Scientist: The target is a LysR family helix-turn-helix regulatory protein from Stella, possibly a single domain of it: MPSDEDAIRQQLRQRNLEAFRIVCETGSVTRAAERLKLSQPAVSQLIARIERSFGLRLFDRGLGRRLEATPAARALYLDVCRTLDAMARLEAAAVSLAKTRPAVKAGYGSDLSFYGD

The starting nanobody, numbered sequentially, is: QVQLVESGGGLVQAGDSLRLACAASGIDVSLYPMGWFRQAPGKEREYIARILTGGGKTYYADSVKGRYTISRDNAKNTAYLQMNSLKPEDTANYYCAASKFFNPGADESEYDYWGQGTQVTVSS

Here is the predicted structure of the unmutated complex.
């Protein structure tokens, strides 16, 4: 039980979720590798690890060379998109908060006119 | 086997509203992008609207934007096209479609499953 959940959690990295989403959307490991700036074998290995860790078959070869998403992959895609959108909103919030940080003035320790006459 | 069956067409007067339904079997409409197309006599089939999976983003052709609304009801496994302020030029056979692509556009070649159509006739 704990080892199965740990294996799933290890695959919930943003890079893995992005690779999965892009393979769904393009039907192509090669195009996903291009978008992620990774090699095609690297993306294939990411997908294979996700499949092993989740215990799910996510893609089949269709006619021609396009990958077809299984029903499990289509359902997972919905949750992956929500997760990646939430990560993007968090990033935007952090950036916005950093821009509105008050400036910290070096005041009391370096302003000797305040203390002395 | 995937089957899409449109209903709700008919004869209406200009200015009326009409709601088309597309009942699906063999696929889950929550997992496939759905679209609507129409074909007037003597014309090529025209893209009308589509709704994606997930957050259900919707897109519309300029000719119907503001007048038509695409939606779906996952519990009934059905997609809908609400058509308001109908005009005689909206007269056409309306087709429901579904796509194996996750982000299809307006090109009908991106849609894999099609219904047989339902006729909408708008009189002046």

Colleague: Every structure here is computed, so each effect on binding is a prediction rather than a measurement.

Scientist: The first trial changes the binder's Y to R at position 32, in CDR1, and G to L at position 54, in CDR2. What happens?

Colleague: The predicted effect is negative. Originally, Y32 rests against target R74 and G54 grazes target L78, but the variant has no reliable placement. An arginine might repel R74, though the two changes cannot be separated.

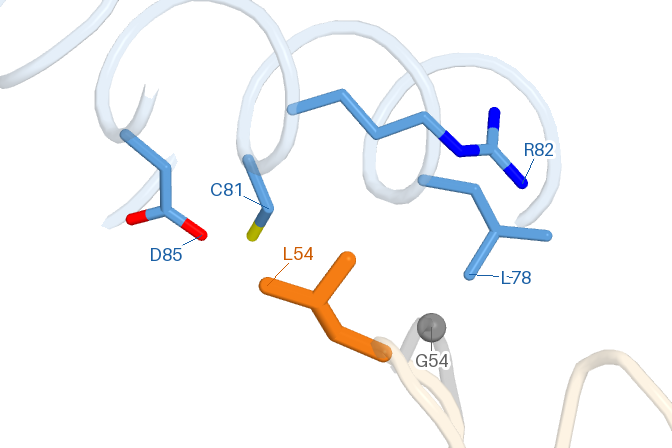
G to L at position 54, overlaid on the earlier pose near target L78, C81, R82 and D85, with the old residue gray, the new orange and the target blue. Only one of the repeated predictions is pictured each time, with dashes for its possible hydrogen bonds; only those that persist from model to model count as bonds in the text.

Scientist: So the starting design remains the parent sequence. What about F to Y at position 101 and F to P at position 102, in CDR3?

Colleague: That is predicted to be strongly deleterious. F101 lies against target R66, and F102 nestles among target C24, E25, A69, R74 and Y77. The variant's pose is uncertain, perhaps because proline removes bulk and constrains the loop.

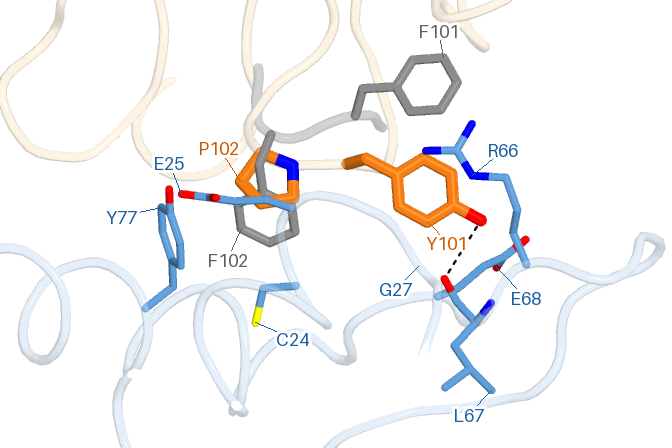
F to Y at position 101 and F to P at position 102, near target C24, E25, R66 and Y77.

Scientist: And Y to Q at position 32 with F to W at position 102?

Colleague: The predicted effect is strongly negative. Both original rings touch target R74, and no convincing complex emerges after their replacement. Tryptophan may be too large, or glutamine may cover R74 poorly.

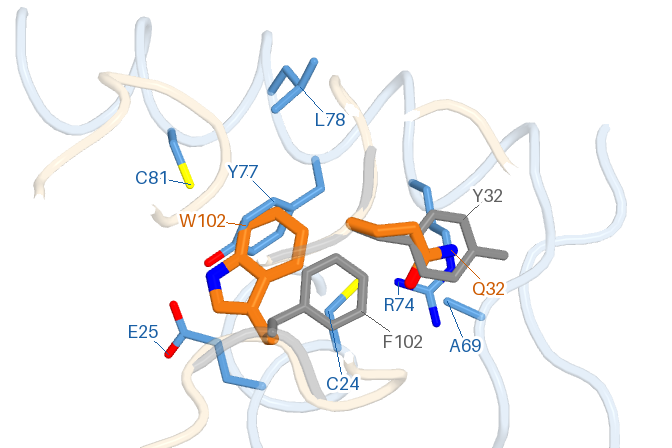
Y to Q at position 32 and F to W at position 102, overlaid on the earlier pose near target C24, R74 and Y77.

Scientist: What of L to S at position 31, in CDR1, with F to G at position 101?

Colleague: This pair is predicted to be deleterious. L31 normally meets target R74 and L78, while F101 meets target R66. Both replacements offer less nonpolar surface, which may explain why the variant cannot be placed reliably.

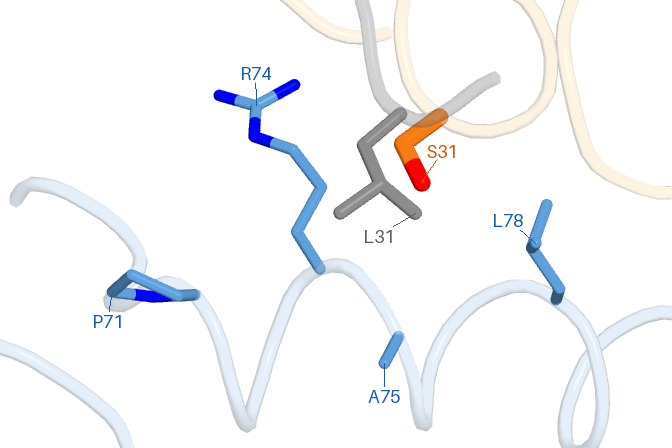
L to S at position 31, near target P71, R74, A75 and L78.

Scientist: Suppose we change L to D at position 31 and Y to P at position 32.

Colleague: A large negative effect is predicted. Both CDR1 side chains resting on target R74 are replaced, and the pose becomes doubtful. Aspartate could in principle pair with arginine, but nothing here supports such a bridge.

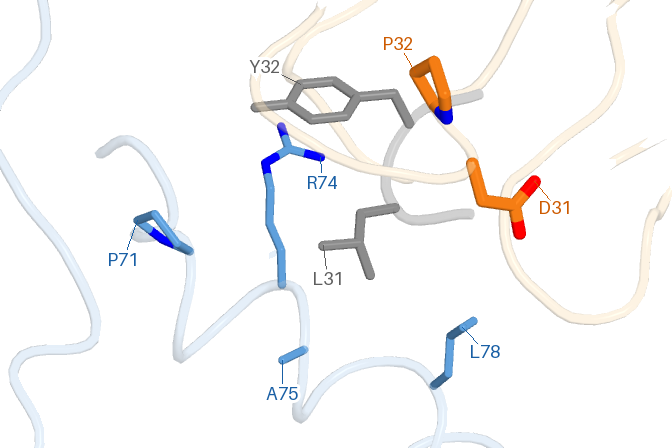
L to D at position 31 and Y to P at position 32, near target R74 and L78.

Scientist: How does D to S at position 28 fare?

Colleague: It is predicted to be neutral. Neither residue at this CDR1 position touches the target consistently. A salt bridge appears elsewhere, between binder D112 and target R66, without an overall gain, so the parent sequence stays.

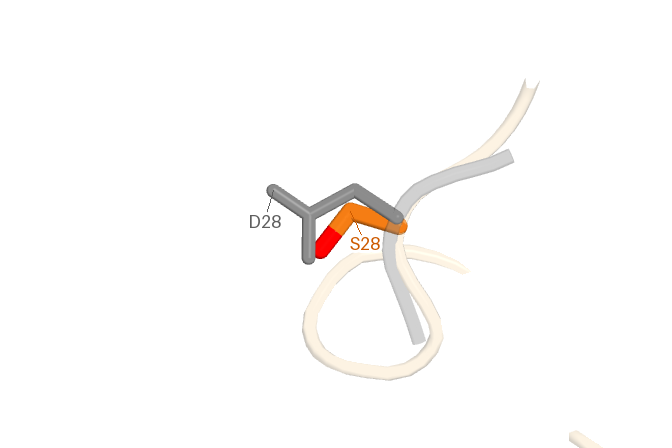
D to S at position 28, with no target residue close enough to show.

Scientist: What about G to I at position 54 with K to Y at position 100?

Colleague: The predicted effect is strongly negative. K100, in CDR3, forms a salt bridge with target E68 and a backbone hydrogen bond to target R74. Tyrosine lacks the charge for that bridge, which may contribute to the variant's uncertain placement.

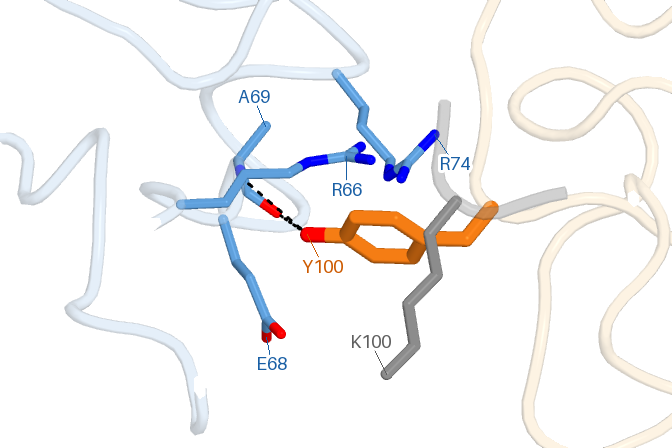
K to Y at position 100, near target R66, E68, A69 and R74.

Scientist: And L to D at position 31 with F to I at position 102?

Colleague: Together they are predicted to be highly deleterious. Two hydrophobic neighbours of target R74 change, one gaining a charge and the other losing its ring. No dependable pose remains to show which matters more.

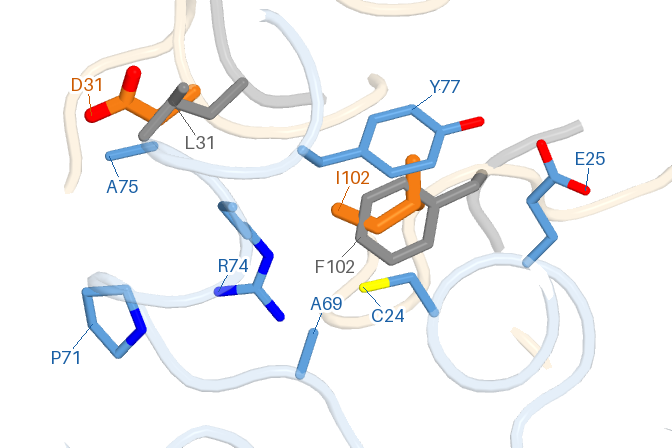
L to D at position 31 and F to I at position 102, near target C24, R74 and Y77.

Scientist: What if F to I at position 102 comes with Y to D at position 32?

Colleague: Again the predicted effect is strongly negative. Both aromatic rings against target R74 disappear, and the arrangement is unresolved. Offering a nearby negative charge apparently does not compensate.

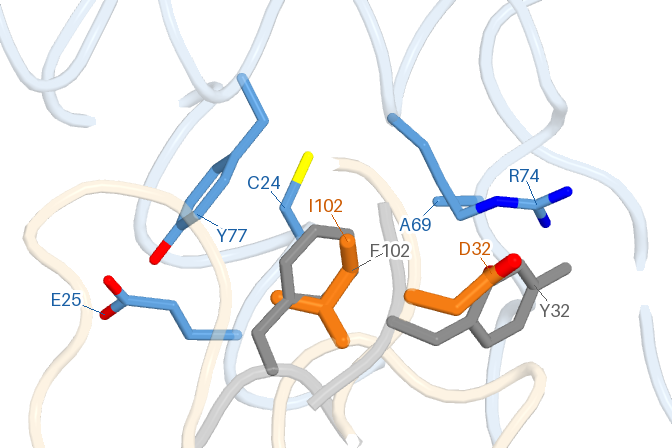
F to I at position 102 and Y to D at position 32, near target C24, R74 and Y77.

Scientist: How about Y to Q at position 32 and F to Q at position 101?

Colleague: That combination is predicted to be deleterious. The rings lie against target R74 and R66 respectively, whereas the glutamine variant has no clear pose. Flexible polar chains may cover those arginines less well.

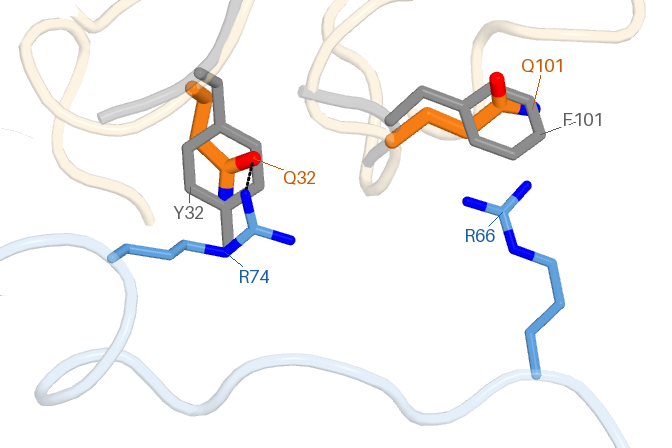
Y to Q at position 32 and F to Q at position 101, near target R66 and R74.

Scientist: What does F to V at position 102 do alone?

Colleague: Its predicted effect is negative. This change alone makes the placement unreliable. Valine is probably too short, or branches too near the backbone, to fill the space among target C24, R74 and Y77.

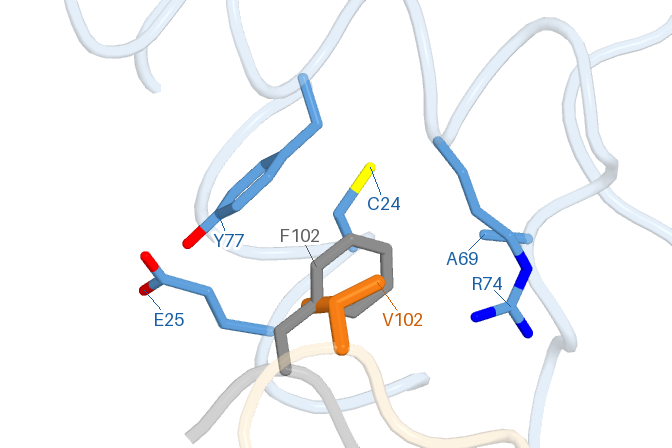
F to V at position 102, near target C24, E25, A69, R74 and Y77.

Scientist: And F to N at both positions 101 and 102?

Colleague: That is predicted to be severely deleterious. The rings against target R66 and the patch around Y77 give way to small amides, and no trustworthy pose emerges. Lost hydrophobic contact is a likely cause.

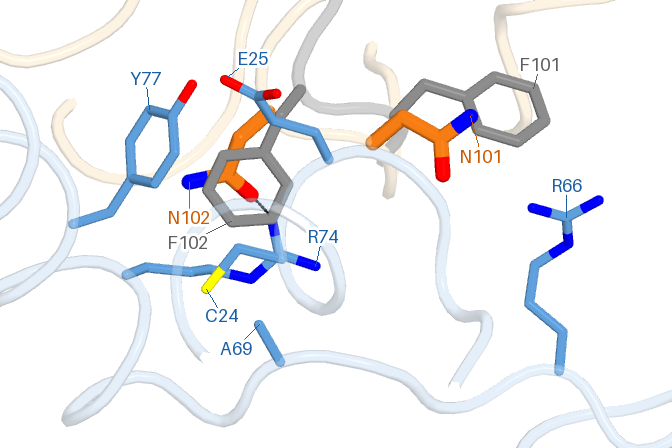
F to N at positions 101 and 102, near target C24, R66, R74 and Y77.

Scientist: Still from the starting design, what about G to R at position 55 with F to V at position 101?

Colleague: The predicted effect is positive, and this becomes the parent sequence. G55, in CDR2, has no stable contact, whereas R55 lies against target D85 and forms a salt bridge with it. V101 still touches target R66. The new charge pair plausibly drives the gain, though this trial does not isolate it.

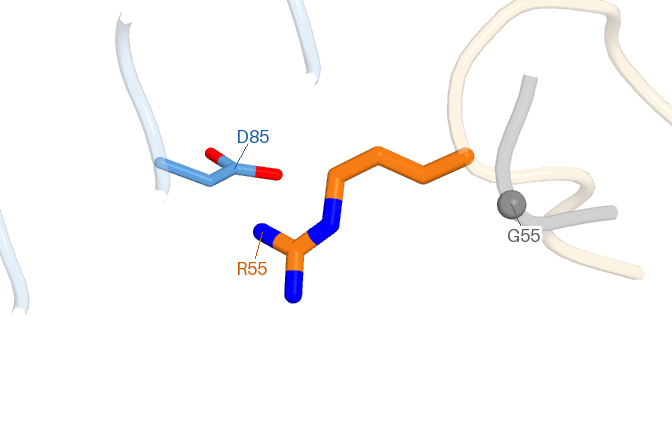
G to R at position 55, beside target D85.

Scientist: From there, what does R to K at position 55 do?

Colleague: It is predicted to be deleterious, so R55 stays. Lysine keeps the salt bridge to target D85 but loses the close packing. That suggests arginine's broad, flat end contributes something beyond charge.

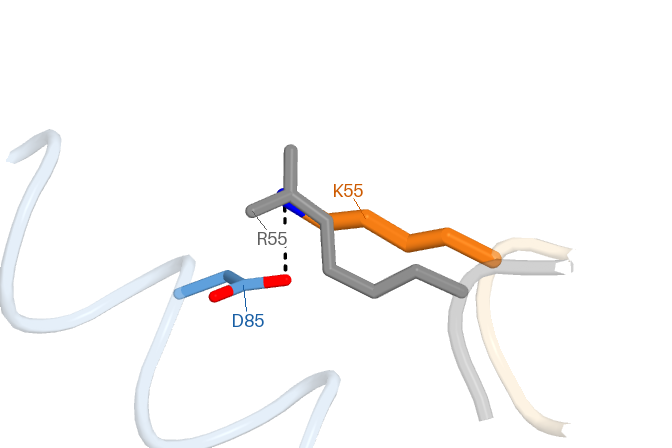
R to K at position 55, beside target D85.

Scientist: What about S to R at position 30 with G to W at position 54?

Colleague: The pair is predicted to be beneficial, and both changes carry forward. Position 30, in CDR1, only brushes target L78 before and after. Where G54 skims the target helix, W54 covers its L78, C81, R82 and D85 and hydrogen-bonds to D85, making it the likelier contributor.

Elsewhere, binder L31 gains a backbone hydrogen bond to target R74, and binder K100 settles against target E68. Binder L31, R55 and F102 lose packing against target L78, D85 and A69 respectively, and R55 approaches the similarly charged target R89.

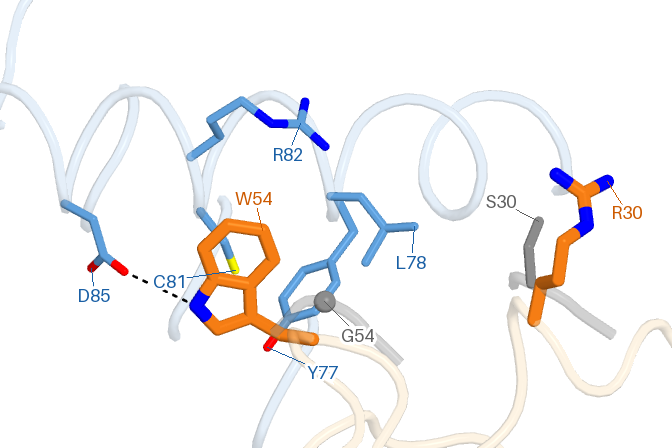
S to R at position 30 and G to W at position 54, near target L78, C81, R82 and D85.

Scientist: And F to L at position 102 on that parent sequence?

Colleague: A positive effect is predicted, so leucine is kept. Like F102, it contacts target C24, R74 and Y77 and shares a backbone hydrogen bond with C24, but it gives up target E25. Binder Y32 loses a hydrogen bond to R74, and binder W54 loses its bond and packing with target D85. These contacts do not explain the gain.

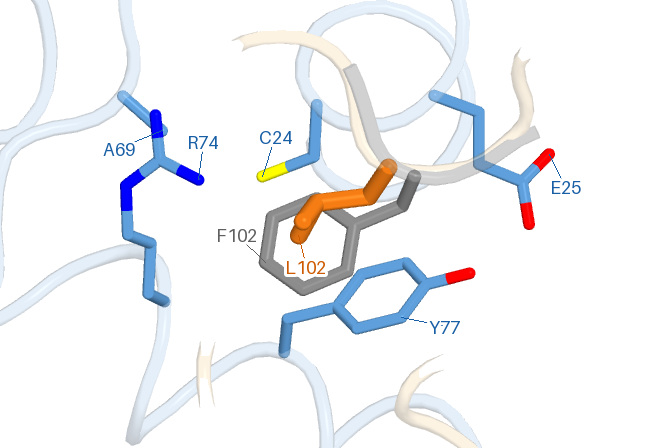
F to L at position 102, near target C24, E25, R74 and Y77.

Scientist: What follows from L to E at position 102?

Colleague: That is predicted to be strongly deleterious. Glutamate touches target R74 and forms a salt bridge with it, but loses the contacts with target C24 and Y77, including the backbone bond to C24. Binder L31 also loses its backbone bond to R74. The charge pair seems a poor exchange for a hydrophobic fit.

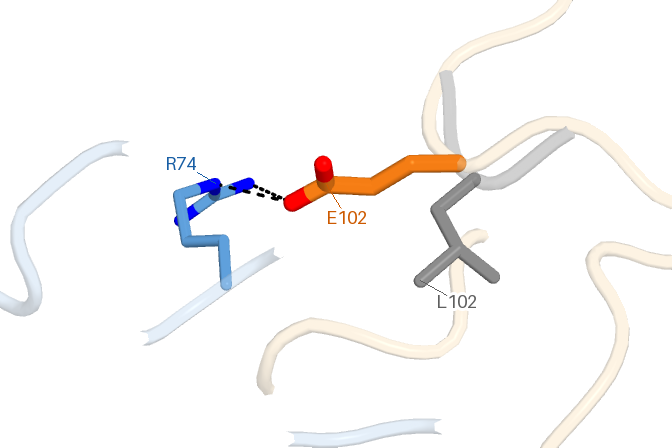
L to E at position 102 beside target R74, with the old binder overlaid on the new pose.

Scientist: Which design comes out best overall?

Colleague: The one carrying R30, W54, R55, V101 and L102, predicted to be far better than the start, with a confidently modeled interface: QVQLVESGGGLVQAGDSLRLACAASGIDVRLYPMGWFRQAPGKEREYIARILTWRGKTYYADSVKGRYTISRDNAKNTAYLQMNSLKPEDTANYYCAASKVLNPGADESEYDYWGQGTQVTVSS

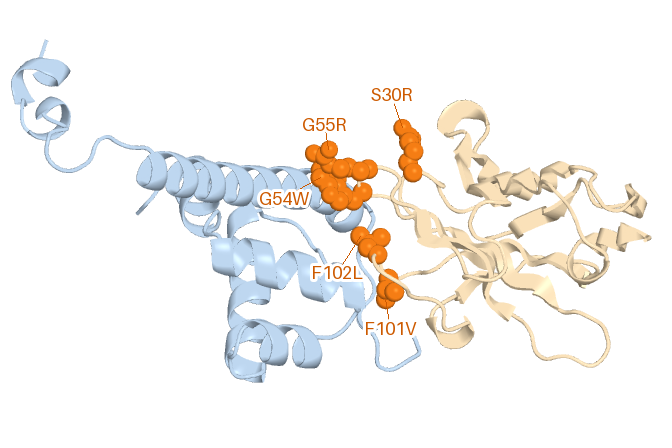
The whole final complex, with the target pale blue, the binder pale orange and side chains differing from the start as orange spheres.

Scientist: So what does this target want from a binder?

Colleague: The predictions favor a well-fitting hydrophobic side chain at binder position 102, against target C24, R74 and Y77. Leucine does best and phenylalanine serves, while valine and glutamate are best avoided. Around it, the favored CDR3 has salt bridges from K100 to target E68 and from D112 to target R66, with V101 against target T26 and R66, and N103 bonded backbone to backbone with target E25.

In CDR2, they favor a broad tryptophan at 54 across target L78, C81 and R82, and arginine over lysine at 55 for target D85. In CDR1, they favor keeping L31 and Y32 against target R74, although the evidence for positions 31, 32, 54, 100 and 101 comes only from paired changes. Above all, they discourage trading the hydrophobic contacts around R74 for small polar groups or an extra charge pair.